The target is a PDZ domain-containing protein from Streptomyces.

Target sequence: MKRQTAVAPAPAPSTAPRTAPSAPVVTRLGVEVADDRRPGALVVAVHVPGPGSSAGLVRGDVLLSFGATRVDSAADLARAVARARPGDAVELTVRRRGGGHQQLTAVPGIVT

Starting binder: SDEEILEEMLLEYYSLSAEEKREYRREIIRSGMFELVFKMARERGIDEEEVRRMEEEFRRGSFEEKVAVLRELFSLLAQPV

This is the structural model for those sequences.
């Protein structure tokens, strides 16, 4: 075993797995969602300011699609948002209380 | 239906400040509505063993311990996205 590859950069600076390097980037819409009684993700909170509020999401909206991805549950939405590229516009379809279906455009952001 | 009731509870709860949320949880205890919240947590596929443990802690706990258990239970019914 050669330690010559210790040229590896700053390899084990201190150690502590307890102090991880910077966290991975997490893409967010800035809302909180729950499962709905029908397929979709129910928006229970909209953080202000944030991508969801800027897109026009309001409490009581049920997200039915995120881009090309159908959303049948809160977990579906979470997975779809995690795969999205922050800064890219994404079309949303929502069922709005009292107003039928609407199309919105969101630009997901970053949480570090 | 129980699902509709839960959805209205979630919409109301998440519109409240932290202090208002605490009072809402107290009302859920006094009204007996906690039974519906536990039932729906199980039906929504939250880890059944964890919900069962929380329900037992709820049963045994003091009033304030019950309030704390409900805070945790509500946090499992919604997620940030």

All structures and effects described here are computed predictions rather than measurements.

## Candidate 1

With asparagine in place of binder Glu7 and arginine in place of Glu35, the design ranks above the start for predicted binding. Glu7 formed a salt bridge with target Arg37 but lay near negatively charged target Asp36. Neutral Asn7 gives up the bridge and hydrogen-bonds to Asp36, plausibly relieving repulsion. Position 35 makes no lasting contact either way. Both mutations carry forward in the running best.

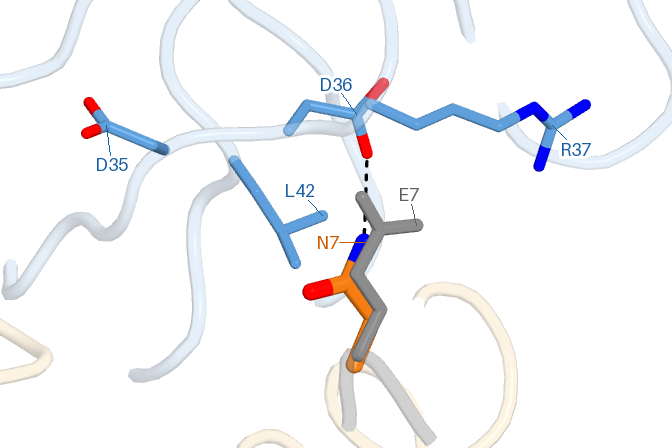
Asparagine in place of Glu7 near target Asp36 and Arg37, with the old side chain gray, the new orange and target residues blue. These views use one predicted model apiece and draw its polar contacts as dashes; a bond that most other predictions lack is treated as absent in the text.

## Candidate 2

Alanine in place of both Glu64 and Pro80 seems to diminish predicted affinity. Position 64 stays off the target, and position 80 still only grazes it. Binder Glu4 stops packing against target Arg37, which neither mutation readily explains. Both are dropped.

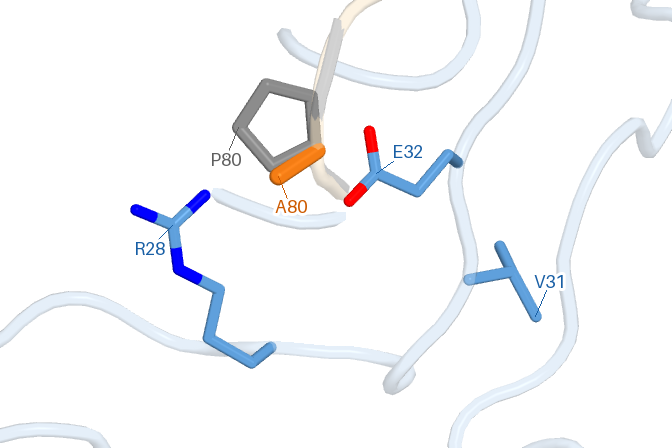
Alanine in place of Pro80 near target Arg28, Val31 and Glu32.

## Candidate 3

With leucine in place of Ala78 and tryptophan in place of Val81, the binder is expected to bind far less tightly. No reliable bound arrangement emerges. The binder's C-terminal Val81 hydrogen-bonded through its backbone to target Leu29, Gly30 and Val31, and nestled against target Val33, Leu77, Ala78 and Val81. Tryptophan may overfill this pocket, though Leu78 could contribute. Neither is kept.

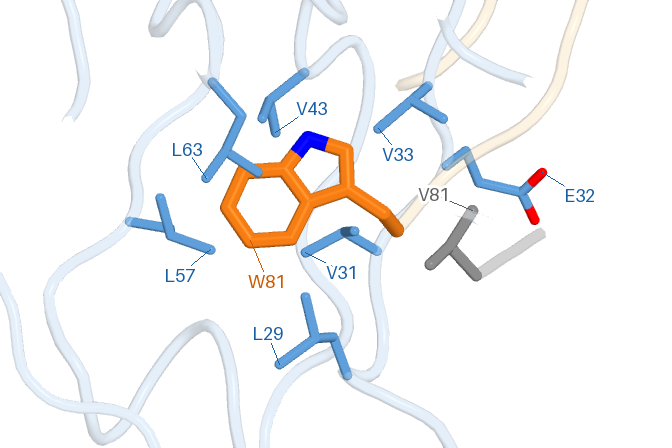
Tryptophan in place of Val81, overlaid on the earlier pose, with target Leu29, Val31 and Val33.

## Candidate 4

Benchmarked against the running best, the variant with glutamate in place of Ala78 and asparagine in place of Gln79 ranks far lower for predicted binding. Its placement is uncertain. Ala78 lay by nonpolar target Val33, Ala34 and Val44, where a charge may be unwelcome, while Gln79 made backbone hydrogen bonds with Val33. Both mutations are discarded.

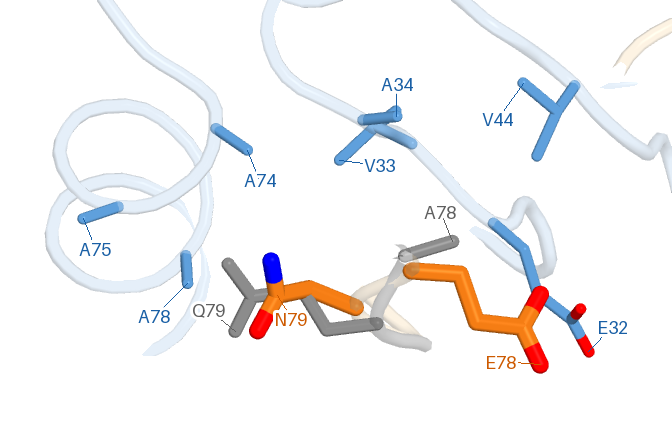
Glutamate in place of Ala78 and asparagine in place of Gln79, with target Val33, Ala34 and Val44.

## Candidate 5

Proline in place of Gln79 and alanine in place of Pro80 seem to enhance predicted affinity. Pro79 loses packing against target Ala74 but retains backbone hydrogen bonding with target Val33, and its ring may stiffen the tail favorably. Ala80 also appeared in the lower-ranked candidate 2, so Pro79 is the likelier contributor, though it is not isolated. Both join the running best.

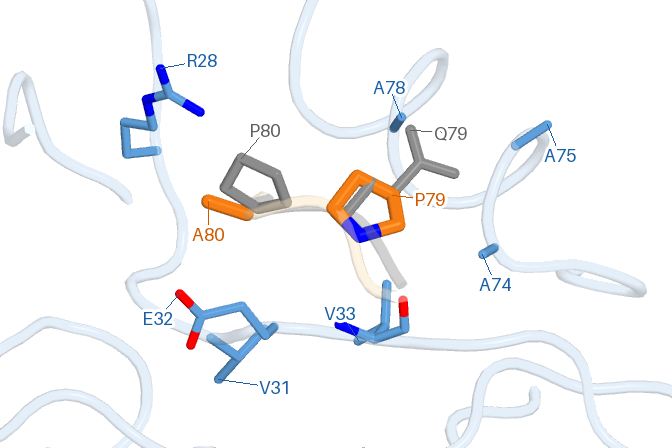
Proline in place of Gln79 and alanine in place of Pro80, with target Glu32, Val33 and Ala74.

## Candidate 6

With methionine in place of Leu77 and valine in place of Ala78, the binder is expected to bind less tightly. Position 77 remains peripheral, while Val78 now packs against target Glu32 and Val33. The added contact does not explain the decline. The running best stands.

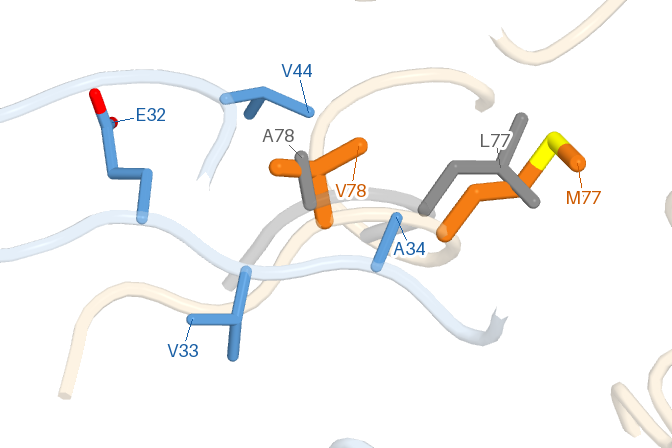
Methionine in place of Leu77 and valine in place of Ala78, with target Glu32 and Val33.

## Candidate 7

The variant with arginine in place of Glu4 and phenylalanine in place of Leu10 ranks far below the running best for predicted binding. The charge reversal removes a salt bridge with target Arg37. Phe10 presses on target Ala34 and Val44, which Leu10 only brushed, while binder Leu11 loses target Leu42. Either mutation could be responsible, and neither is kept.

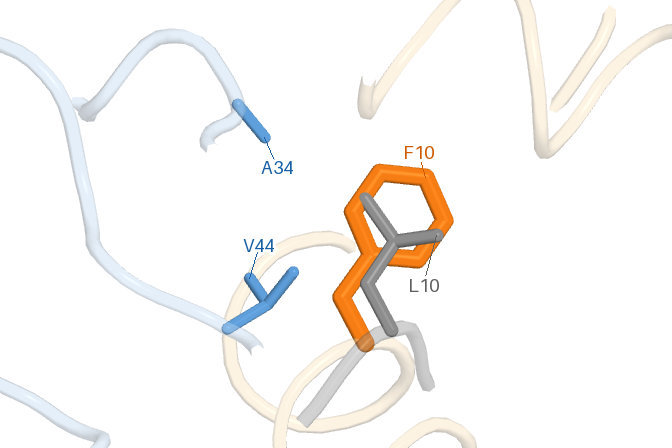
Phenylalanine in place of Leu10 near target Ala34 and Val44.

## Candidate 8

Isoleucine in place of Leu11 and asparagine in place of Ala80 seem to diminish predicted affinity sharply. Leu11 packed against target Leu42 and Val44 and made a backbone hydrogen bond with target Arg59. Ile11, branched nearer the backbone, keeps only Val44. Asn80 gains hydrogen bonds to target Arg28, Glu32 and His47, but the pair is dropped.

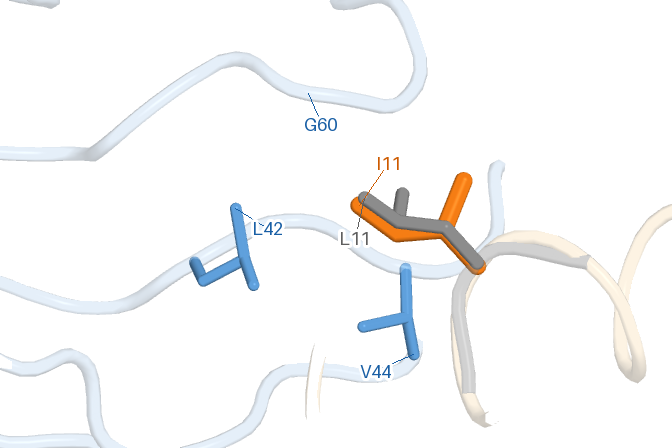
Isoleucine in place of Leu11 near target Leu42 and Val44, with the old binder overlaid on the new pose.

## Candidate 9

With glycine in place of Arg44 and alanine in place of Val81, the binder is expected to bind much less tightly. It cannot be placed reliably. Glycine lacks the side chain that packed against target Asp35 and hydrogen-bonded to its backbone, and alanine probably underfills the terminal pocket. Both are discarded.

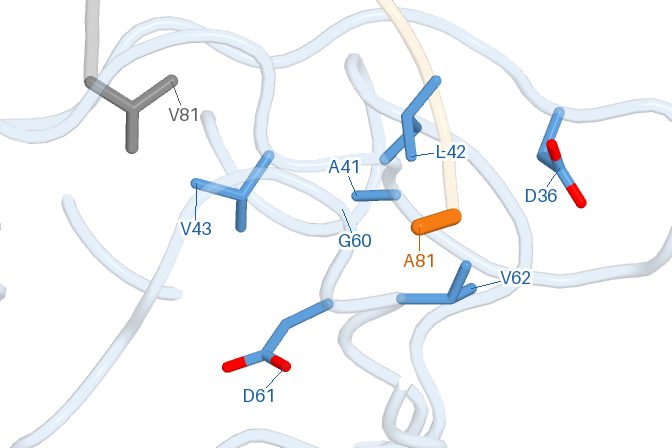
Alanine in place of Val81, overlaid on the earlier pose, with target Leu42 and Val43.

## Candidate 10

Against the running best, the variant with glutamine in place of Glu3 and lysine in place of Leu11 ranks far lower for predicted binding. No dependable pose is found. Glutamine removes a negative charge beside target Arg37, while lysine brings a positive one to nonpolar target Leu42 and Val44, near target Arg59. Either could hurt, and neither is retained.

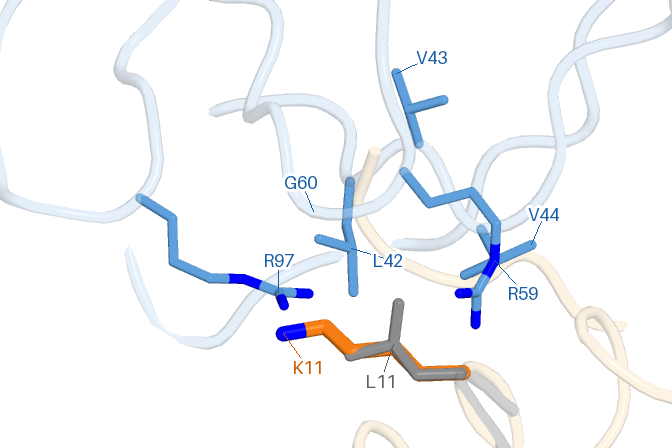
Lysine in place of Leu11, overlaid on the earlier pose, with target Leu42, Val44 and Arg59.

## Candidate 11

Aspartate in place of both Glu3 and Glu4, with threonine in place of Glu50, seems to enhance predicted affinity. Asp3 still packs against target Arg37, Asp4 preserves the salt bridge with it, and position 50 stays off the interface. Shorter acids may sacrifice less flexibility on binding, but the unchanged contacts offer no explanation. All three enter the running best.

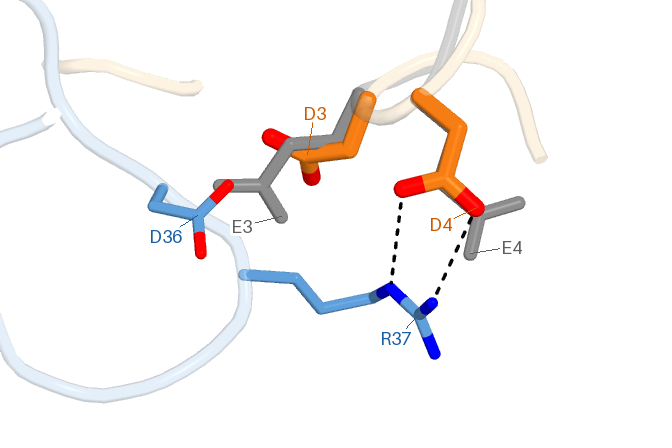
Aspartate in place of Glu3 and Glu4 near target Asp36 and Arg37.

## Candidate 12

With tyrosine in place of Glu12, glutamine in place of Ser15 and histidine in place of Arg44, the binder is expected to bind less tightly. The pose shifts, with Tyr12 reaching target Ala8 and Pro9 and Gln15 resting on target Arg59. The shorter His44 loses the hydrogen bond to target Asp35, a possible cause. None carries forward.

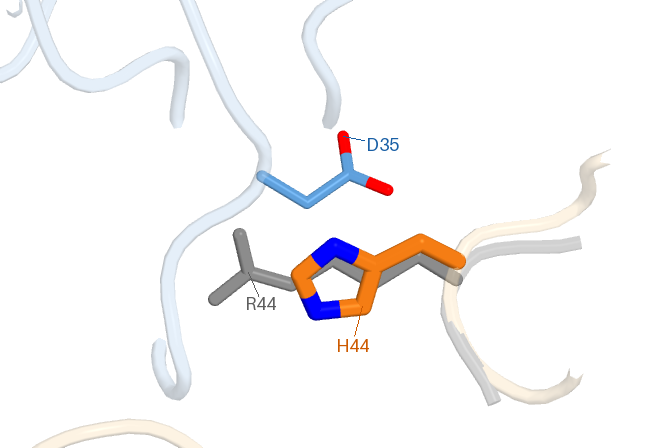
Histidine in place of Arg44 near target Asp35, with the old binder overlaid on the new pose.

## Candidate 13

The variant with glutamate in place of Asp4 and tryptophan in place of Val81 ranks far below the running best for predicted binding. Its binding mode is unresolved. Glu4 formed the salt bridge with target Arg37 in earlier designs, so suspicion falls on the bulk of Trp81, shared with candidate 3. Both are dropped.

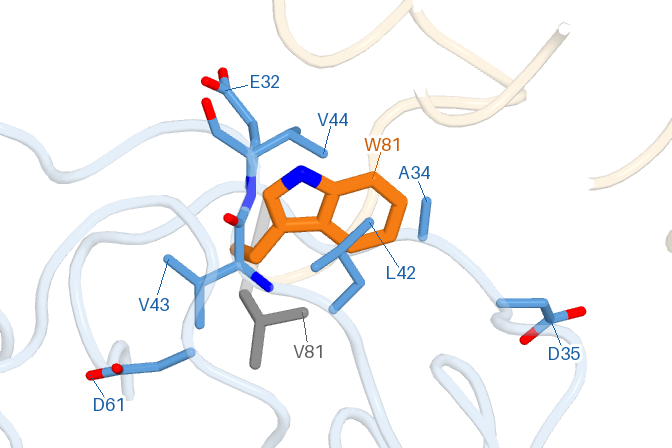
Tryptophan in place of Val81, overlaid on the earlier pose, with target Ala34, Leu42 and Val44.

## Candidate 14

Arginine in place of Asn7 and glycine in place of Leu10 seem to diminish predicted affinity greatly. Arg7 trades hydrogen bonds to target Asp35 and Asp36 for a salt bridge with Asp36. Glycine may loosen the first helix, where binder Tyr14 loses contact with target Glu32 and Ala45. The running best is unchanged.

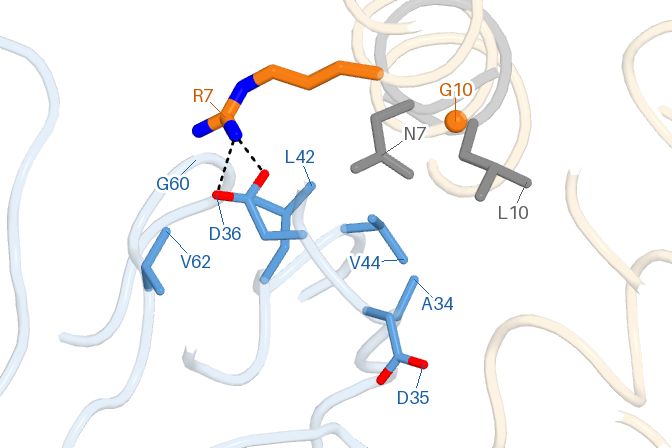
Arginine in place of Asn7 and glycine in place of Leu10, with target Asp35, Asp36 and Val44.

## Candidate 15

With tyrosine in place of Leu10, histidine in place of Ser15 and glutamate in place of Arg44, the binder is expected to bind far less tightly. His15 leans on target Arg59, and Glu44 sets a like charge beside target Asp35. Tyr10 packs against target Ala34, Leu42 and Val44, perhaps displacing binder Asn7, which loses its contacts. None is kept.

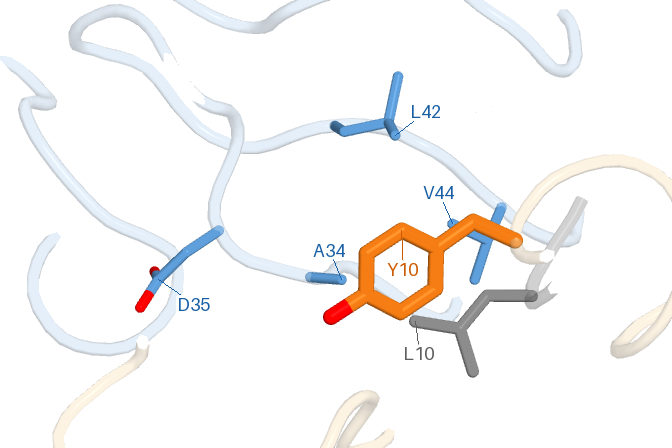
Tyrosine in place of Leu10 near target Ala34, Leu42 and Val44.

## Candidate 16

Benchmarked against the running best, the variant with isoleucine in place of both Leu10 and Leu77 ranks far lower for predicted binding. Ile77 stays marginal, while Ile10 packs against target Val44. Binder Asp4 loses its salt bridge and binder Leu11 loses target Leu42, suggesting a reseated first helix. Both mutations are discarded.

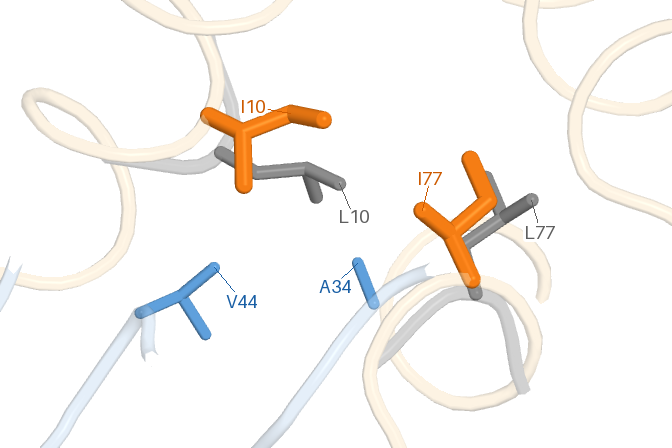
Isoleucine in place of Leu10 and Leu77, with target Ala34 and Val44.

## Candidate 17

Methionine in place of Leu11 and arginine in place of Pro79 seem to diminish predicted affinity. Met11 keeps target Val44 and packs against target Arg59 but, like Ile11, loses target Leu42. Arg79 retains backbone bonding with target Val33 and reaches target Ala74, though it lacks proline's rigidity. Neither is retained.

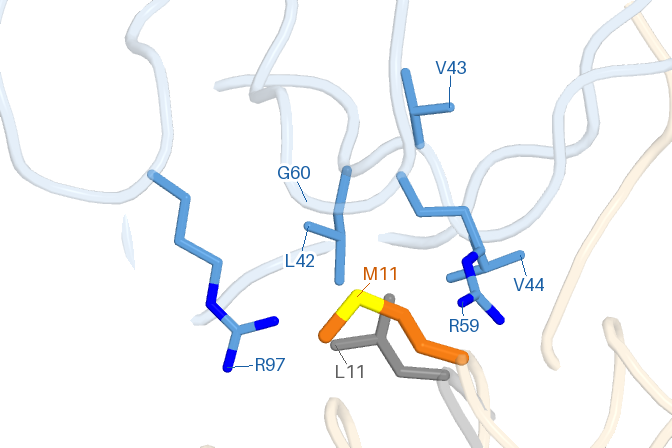
Methionine in place of Leu11 near target Leu42, Val44 and Arg59.

## Final design

Candidate 11 is the best overall, combining its own mutations with those of candidates 1 and 5. It ranks far above the start for predicted binding, with a confidently modelled interface.

Final sequence: SDDDILNEMLLEYYSLSAEEKREYRREIIRSGMFRLVFKMARERGIDEETVRRMEEEFRRGSFEEKVAVLRELFSLLAPAV

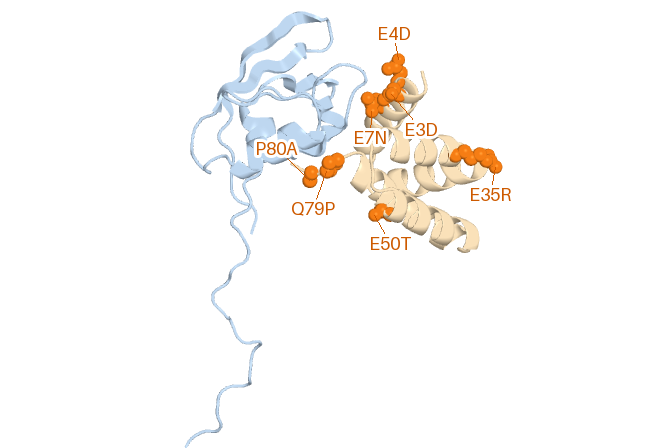
The final complex, with the target pale blue, the binder pale orange and side chains differing from the start as orange spheres.

The predictions favor a binder ending in Val81, which fills a nonpolar pocket and hydrogen-bonds through its backbone to target Leu29, Gly30 and Val31. Before it, they favor Ala78, Pro79 and Ala80, with position 79 bonded to the backbone of target Val33.

On the first helix, they favor short acids at positions 3 and 4 beside target Arg37, and neutral Asn7 hydrogen-bonding to target Asp35 and Asp36. Leu11 and Tyr14 cover the nonpolar surface around target Val44, with Leu10 at its edge. From another helix, the long, positive Arg44 reaches target Asp35.

Because mutations came in groups, individual effects remain inferences. The predictions nevertheless argue against a much larger or smaller terminal side chain, added bulk at position 78, replacing Leu10 or Leu11, and like charges near target Asp35, Asp36 or Arg37. Extra contacts often accompany weaker predicted binding when established ones are lost.